# Reshaping a minibinder against an Erwiniaceae methyltransferase

The target, a class I SAM-dependent methyltransferase: MSNDNRINAIAVDINYKSTQEFFDGRGNANYINPLSATMYQDNQPQLVAERDRAEKVILAEHISSSLPKRVIELGCGIGRWSWFFAEISPKIEYLGVDFSASLITQAVEHARLRQVPNARFQLMSVTDIQDEHLSLTPPFDMIIISGLMLYLNDADCYAVLSHAARLCAKHGRIYLREPLATDERLTLKEFYSEELKQNYSAIYRTTTEMDAILQFAFPSDVFSCLEWKSPFGDELANRKETQQLYTLISHRGDK

The starting 64-residue binder: MKKKKYEISFYLSKDDSKKMLKKFKDYNVEIEFDGNMLIFEFPDDDKEAEKILNELIKFYESLK

This is the structural model for those sequences.
Amino acid sequence: MSNDNRINAIAVDINYKSTQEFFDGRGNANYINPLSATMYQDNQPQLVAERDRAEKVILAEHISSSLPKRVIELGCGIGRWSWFFAEISPKIEYLGVDFSASLITQAVEHARLRQVPNARFQLMSVTDIQDEHLSLTPPFDMIIISGLMLYLNDADCYAVLSHAARLCAKHGRIYLREPLATDERLTLKEFYSEELKQNYSAIYRTTTEMDAILQFAFPSDVFSCLEWKSPFGDELANRKETQQLYTLISHRGDK
Amino acid sequence: MKKKKYEISFYLSKDDSKKMLKKFKDYNVEIEFDGNMLIFEFPDDDKEAEKILNELIKFYESLK
Repeated sequence: MSNDNRINAIAVDINYKSTQEFFDGRGNANYINPLSATMYQDNQPQLVAERDRAEKVILAEHISSSLPKRVIELGCGIGRWSWFFAEISPKIEYLGVDFSASLITQAVEHARLRQVPNARFQLMSVTDIQDEHLSLTPPFDMIIISGLMLYLNDADCYAVLSHAARLCAKHGRIYLREPLATDERLTLKEFYSEELKQNYSAIYRTTTEMDAILQFAFPSDVFSCLEWKSPFGDELANRKETQQLYTLISHRGDK
Repeated sequence: MKKKKYEISFYLSKDDSKKMLKKFKDYNVEIEFDGNMLIFEFPDDDKEAEKILNELIKFYESLK
């Protein structure tokens, strides 16, 4: 029997007000590992720490030969990527945007406690991005989108990735990591999560669906895209219906 | 020696930006303002910075 809150195959929109309330709740709670606020696994804090480290190692390898100068993160949560860029170089300018007031509060507090230099945070929805509204002037030579698209309806995924394409500097790069469905599209629509003890909404798209959006937003004569790859080893994976995959989208420059 | 800086910013209507600027102009916080954009750089003192941040967010949410 199908569950109205767990929907396979067909496209169903999620409610952004409910999603905002969920993340505001997450930012106001306490966790064994603060990363759980947006990475979950509340009862597996070591898994969260290992996933955070594994993802950061992957990106560090990709940028080791050419460090970015200006970075924007779309959906920054508690600002875990701002810590990463600060450890690489205090000269990297970082802007993180998120629509959750409680997550942005956590991002600023963590940056303060960690003495993160050059970290800027802006309370803003990624769906509302206009260049003149950003407190760090585009273009950006690195754009981070990690675990964001699953909380956006299809139209907004097209819009946000088109914004990323516009904001990307020549020879810039976009890191995109998402939980994707292993078989068919899966939508959780205010589905009760026993792990989180809250109703949760997410859209898990297939790689085929994501590729269609990427092809729209990133024309192949302007951008190149890596094949989808796992940022985590098998020992860090603990889901069967979704898999964590990343791609790197690179602006070709003046060709 | 330059101190490490972190900041929070808001892009608001001109009216709301003026309200926020007026509310916080006498706080120990550096403010950049251009009509719509407000950028706040916090003081070094942890307790003061935390208090200002909480008041900023509370005031921002009262504008919604």

The binder's first strand pairs with the target strand carrying Phe121 and Leu123, while its second helix lies against a target helix bearing Thr105, Val108, Glu109 and Arg112. Target loops around Gln115 and His133 flank the site.

All structures and effects on binding here are computed by a model, not measured. Each mutant is compared with its parent, the best design so far.

## F10M, E50K, I57A and F59Y

What happens when one strand position and three helix positions change?

Prediction: The mutant comes out ahead and becomes the parent. Binder Glu50 sits near the like-charged target Glu109, whereas Lys50 packs against it, plausibly relieving repulsion. Binder Ala57 settles against target Ala101, which Ile57 only grazes. Binder Met10 keeps the contact with target Leu123, and position 59 stays outside the interface. No single change can take the credit.

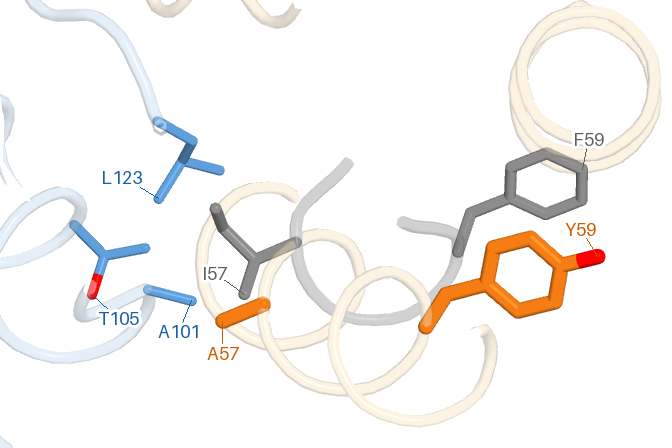
I57A and F59Y with target Ala101, Thr105 and Leu123; old side chains are gray, new ones orange and target residues blue. Only one of the repeated predictions is pictured each time, with dashes for its possible hydrogen bonds; the text counts only contacts that most of the models share.

## K4E, M10F and L38V

How does restoring phenylalanine fare alongside a charge reversal and a shorter strand residue?

Prediction: It is predicted to be strongly deleterious. Binder residue 4 shifts from target Gln115 to Pro117, and residue 38 still makes no lasting contact. Binder Phe10 touches target Leu123, but binder Ile8 no longer does, so the rigid ring may disturb neighboring packing.

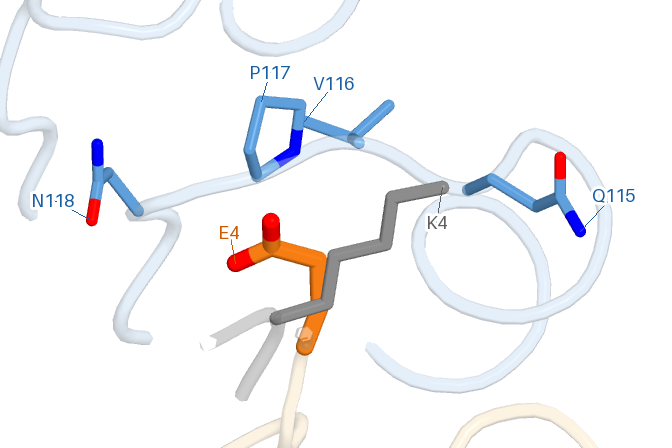
K4E with target Gln115 and Pro117.

## K4Y, D46F and A57V

What do two aromatic loop residues and a helix valine do?

Prediction: Predicted affinity falls sharply. Binder Tyr4 adds a contact with target Pro117, and binder Val57 stays on target Ala101. Binder Phe46 spreads over target Glu109, Arg112 and Leu113 but gives up aspartate's salt bridge to Arg112, perhaps a poor trade on a charged surface.

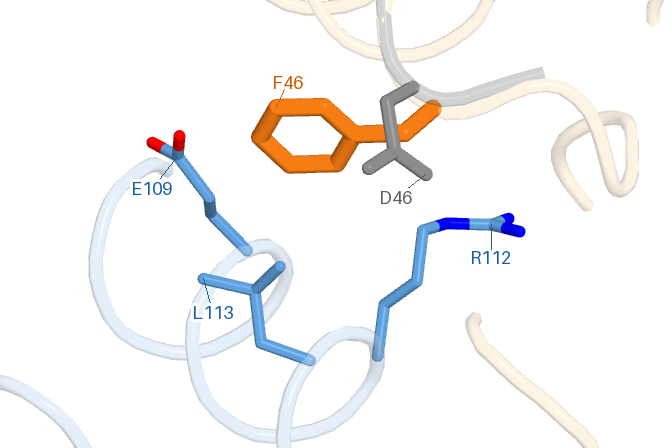
D46F with target Glu109, Arg112 and Leu113.

## E7N, A49G and L53E

What if the strand loses an acid while the helix gains one, plus a glycine?

Prediction: The mutant comes out far behind, with no reliable placement on the target. In the parent, binder Glu7 forms a salt bridge with target Arg120, and binder Leu53 covers target Thr105 and Val108. Asparagine lacks the charge for that bridge, glutamate probably resists burial, and glycine may loosen the helix.

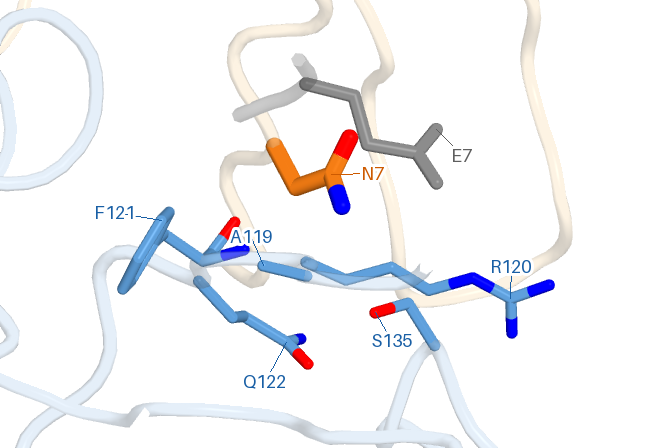
E7N overlaid on the parent's pose, with target Arg120 and Phe121.

## Y6H, S9H, F42W and A49D

How are two histidines, a tryptophan and an aspartate received?

Prediction: They are predicted to be highly deleterious, leaving the bound arrangement uncertain. Binder Tyr6 normally rests on target Ala111 and Arg112, and binder Ser9 hydrogen-bonds to target Ser135. Histidine may serve neither role, though the other changes could equally disturb the fold.

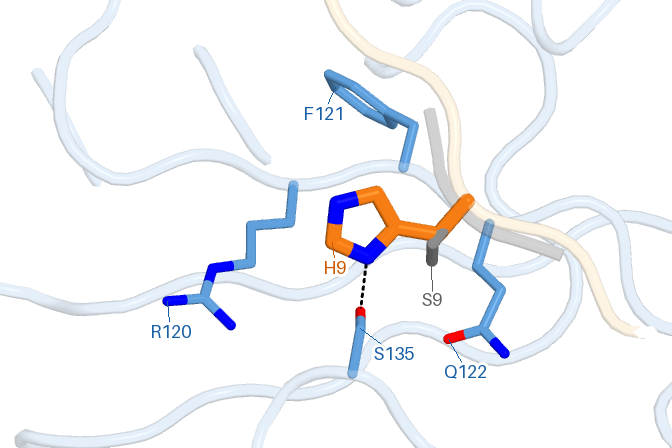
S9H with target Gln122 and Ser135.

## K4E, K50E and A57V

What follows when two lysines become glutamates and an alanine becomes valine?

Prediction: Predicted affinity falls steeply. Binder Glu50 again faces target Glu109, supporting the idea that repulsion is costly there. Binder residue 4 also moves from target Gln115 to Pro117, and binder Val57 puts more bulk against target Ala101, so the blame may be shared.

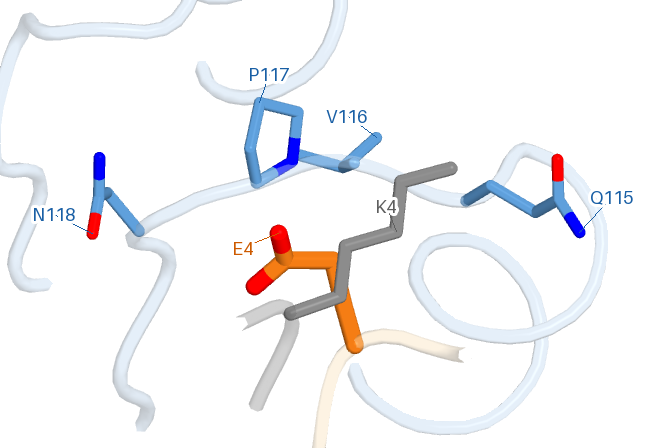
K4E with target Gln115, Val116 and Pro117.

## M37Q, A57I and E61K

How does isoleucine's return work out with a new glutamine and lysine?

Prediction: The mutant trails by a wide margin and has no dependable pose. The parent's Met37 touches target His133, and its Glu61 hydrogen-bonds to target Gln20. Lysine looks like a natural partner for nearby target Asp24, but any benefit seems outweighed, possibly by bulk at binder position 57.

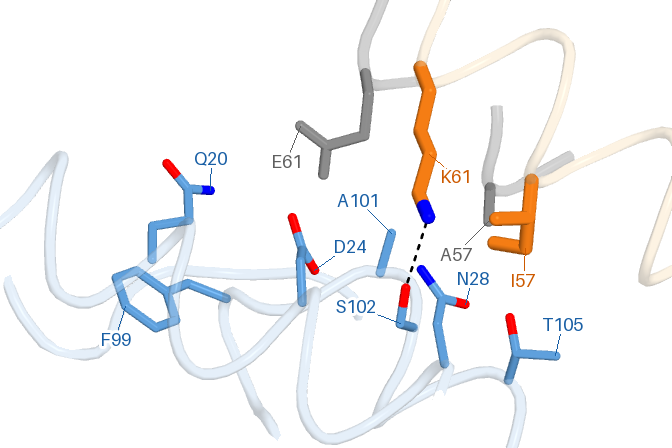
E61K and A57I with target Gln20, Asp24 and Ala101.

## I8L, D44A and L53Y

What comes of a strand leucine, a loop alanine and a helix tyrosine?

Prediction: The mutant comes out behind. Binder Leu8 keeps target Ile104 and Val108, exchanging Leu123 for Phe121 and Gln122. Binder Tyr53 reaches farther than leucine, hydrogen-bonding to target Arg112. Meanwhile, hydrogen bonds to target Ser135 and His133 disappear, as does binder Met37's packing on the latter.

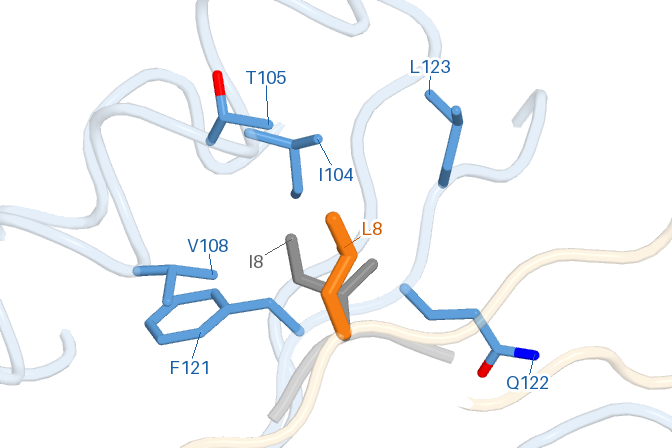
I8L with target Ile104, Val108 and Phe121.

## I8L and P43E

And if the same leucine accompanies a proline-to-glutamate change?

Prediction: The pair is predicted to be beneficial and is carried forward. Binder Leu8 repacks as before and the same hydrogen bonds vanish, suggesting that D44A or L53Y caused the previous setback. Binder Glu43, like proline, only brushes target Arg112. Binder Asp46 swaps its salt bridge to that arginine for a backbone hydrogen bond, and binder Tyr6 now bonds to the backbone of target Val116.

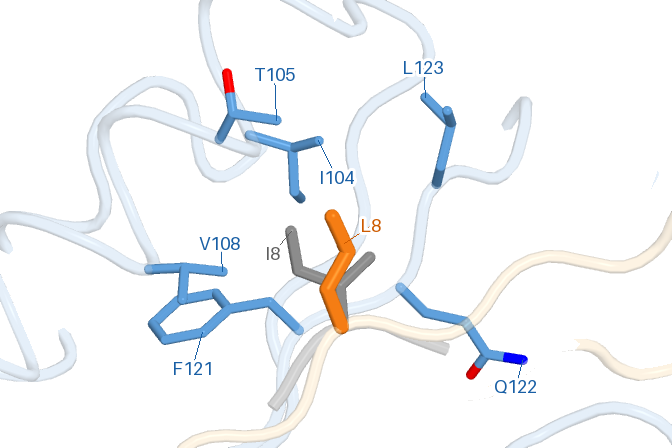
I8L with target Ile104, Val108 and Gln122.

## L8I, S9G, K50E and E61K

What do two reversions, a glycine and a lysine do together?

Prediction: Predicted affinity falls a long way, and no clear pose emerges. Glycine may destabilize the binder strand that pairs with target Phe121 and Leu123. Binder Glu50 could revive repulsion with target Glu109, while E61K removes the carboxylate bonded to target Ser102.

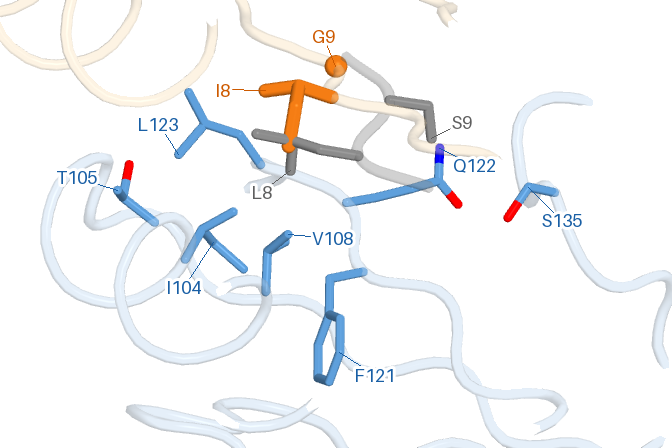
L8I and S9G with target Val108, Phe121 and Leu123.

## L53Y and A57Y

What is the effect of two tyrosines on the helix face?

Prediction: They are predicted to be severely deleterious, and the binder cannot be placed with confidence. The parent's Leu53 and Ala57 fit against the target helix from Ala101 to Glu109. Two large rings probably hold the helices apart.

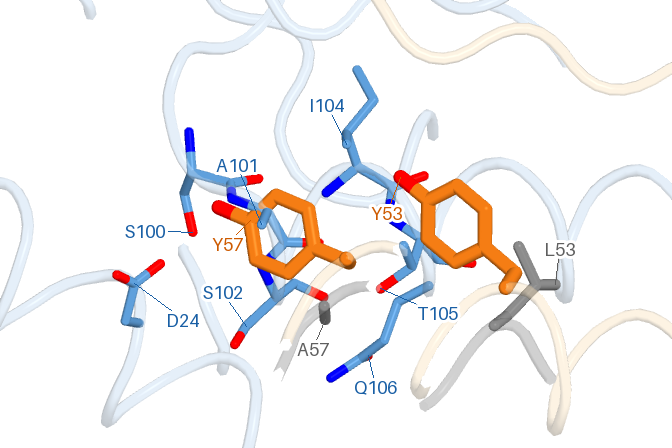
L53Y and A57Y overlaid on the parent's pose, with target Ala101 and Thr105.

## K4L, K5E and M10F

What if two adjacent lysines are replaced and phenylalanine returns?

Prediction: The mutant lands far behind, its pose unresolved. Leucine cannot reproduce binder Lys4's side-chain hydrogen bond to the backbone of target Gln115, while binder Lys5 has no stable contact to lose. M10F again accompanies a large drop, hinting that flexible methionine better suits target Leu123.

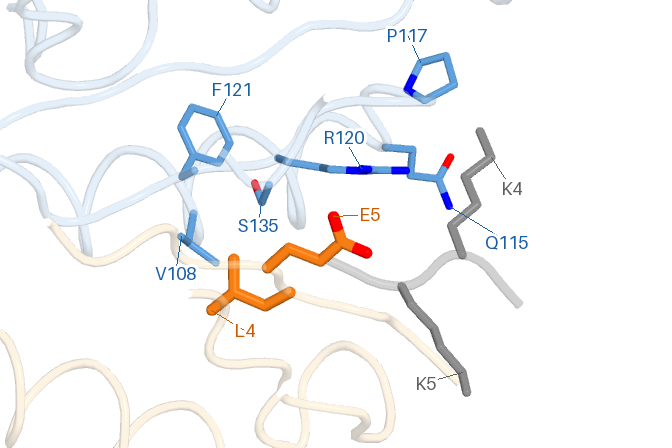
K4L and K5E overlaid on the parent's pose, with target Gln115 and Pro117.

## K4M, S9T and M37N

How does a loop methionine fare with threonine and asparagine in the strands?

Prediction: Predicted affinity rises, making this the new parent. Binder Met4 trades lysine's hydrogen bond for packing on target Gln115 and Pro117. Binder Thr9, whose branched side chain favors strands, keeps serine's backbone pairing and adds packing on target Gln122 and Ser135. Binder Asn37 hydrogen-bonds to target Gln122 and the His133 backbone, where methionine only skims the surface.

Strand pairing also shifts: binder Glu7 loses its backbone bond to target Phe121, while binder Tyr11 gains one to target Leu123 and packs against Met124 and Gln130. Firmer anchoring at this end may explain the gain.

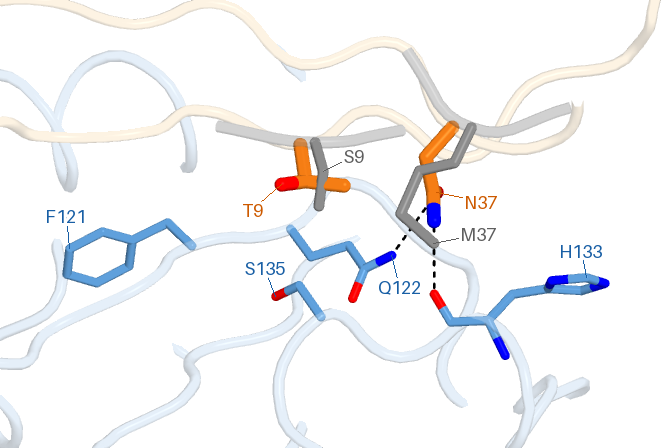
S9T and M37N with target Gln122, His133 and Ser135.

## K50Q and A57F

What do glutamine and phenylalanine bring to the helix?

Prediction: The mutant comes out far behind, without a trustworthy pose. Glutamine removes the positive charge beside target Glu109, and phenylalanine probably overfills the space binder Ala57 occupies against target Ala101 and Thr105.

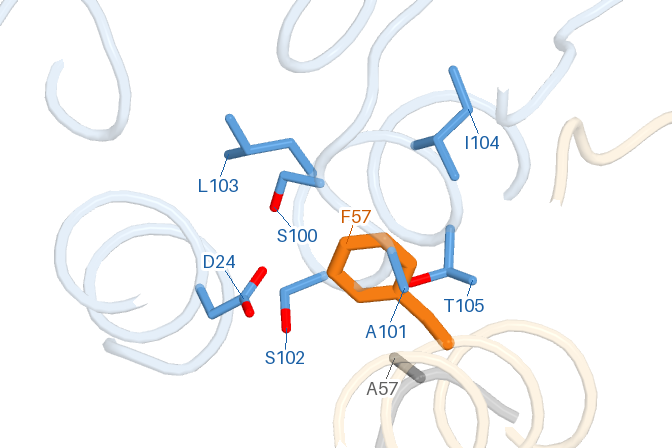
A57F overlaid on the parent's pose, with target Ala101 and Thr105.

## M4R, T9S, S13K and E43G

What happens when serine returns with two basic residues and a glycine?

Prediction: Predicted affinity falls greatly. Binder Arg4 loses target Pro117, binder Ser9 loses threonine's packing, and binder Tyr11 gives up its recent gains. Binder Lys13 finds no steady partner. Restored salt bridges to target Arg112 and Arg120, and a backbone bond from binder Gly43 to the former, apparently do not compensate.

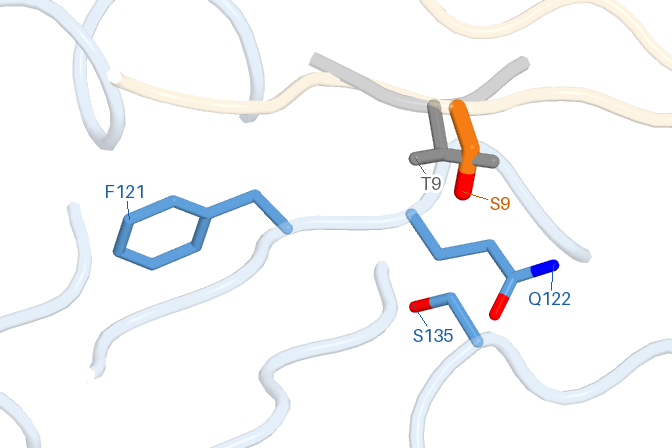
T9S with target Phe121, Gln122 and Ser135.

## M4P and T9G

How do proline in the loop and glycine in the strand compare?

Prediction: They are predicted to be deleterious. Binder Pro4 lets go of target Gln115 and Pro117. Binder Gly9 preserves backbone pairing but not packing on target Gln122 and Ser135. Binder Tyr11 again loses its bond to target Leu123, suggesting that threonine helps seat this end of the strand.

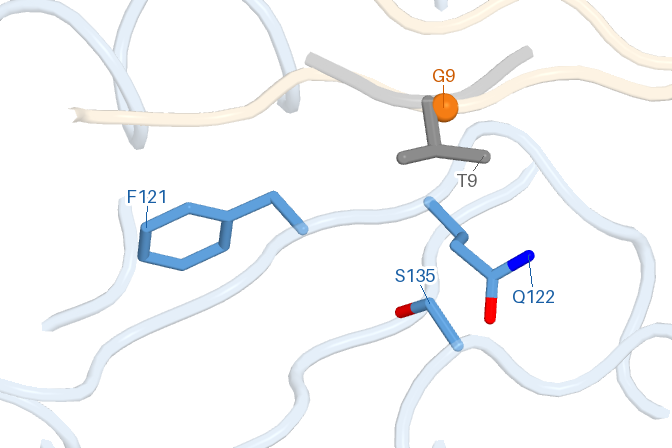
T9G with target Phe121, Gln122 and Ser135.

## E43M, D44E, A49S and L53N

What if the helix face turns more polar and the preceding segment changes too?

Prediction: The mutant comes out far behind, with no convincing bound arrangement. In the parent, binder Asp44 hydrogen-bonds to target Arg112 and Gln115, and binder Ala49 rests on that arginine. Asparagine at binder position 53 probably covers target Val108 poorly, though its effect is not isolated.

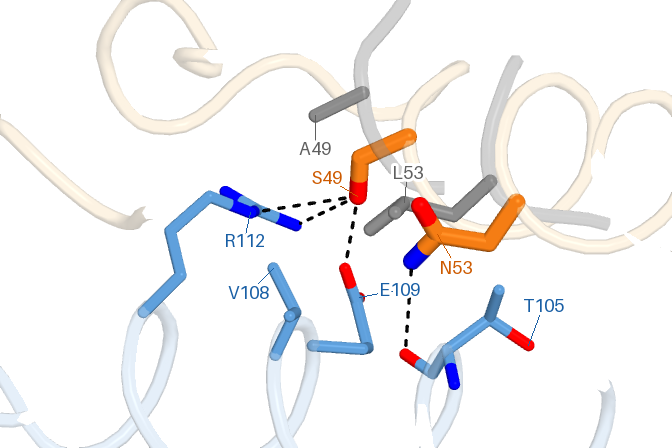
L53N and A49S with target Thr105, Val108, Glu109 and Arg112.

## What does this target want from a binder?

The best design overall: MKKMKYELTMYLSKDDSKKMLKKFKDYNVEIEFDGNNLIFEFEDDDKEAKKILNELAKYYESLK

It carries K4M, I8L, S9T, F10M, M37N, P43E, E50K, I57A and F59Y, and comes out far ahead of the start in the prediction, with a confidently modelled interface.

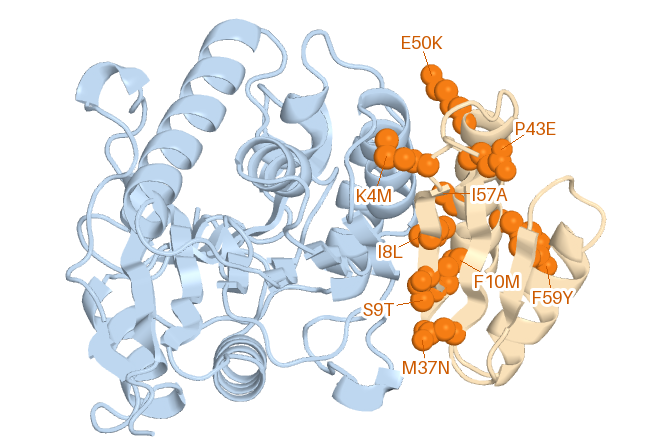
The final complex, with the target pale blue, the binder pale orange and changed side chains as orange spheres.

The predictions favor a binder strand paired with target Phe121 and Leu123, with aliphatic side chains at binder positions 8 and 10, threonine at 9 and tyrosine at 11. At one flank, binder Met4 and Tyr6 cover the target's Gln115 loop; at the other, a short amide at binder position 37 bonds to target Gln122 and His133.

On the binder helix, they favor lysine at 50 beside target Glu109, leucine at 53 over target Val108, a small residue at 57 against target Ala101, and glutamate at 61 bonded to target Ser102. They disfavor glycine at binder position 9, phenylalanine at 10, an acid at 50, polar or aromatic residues at 53, bulk at 57 and lysine at 61. Because every mutant combines changes, each of these preferences remains an inference.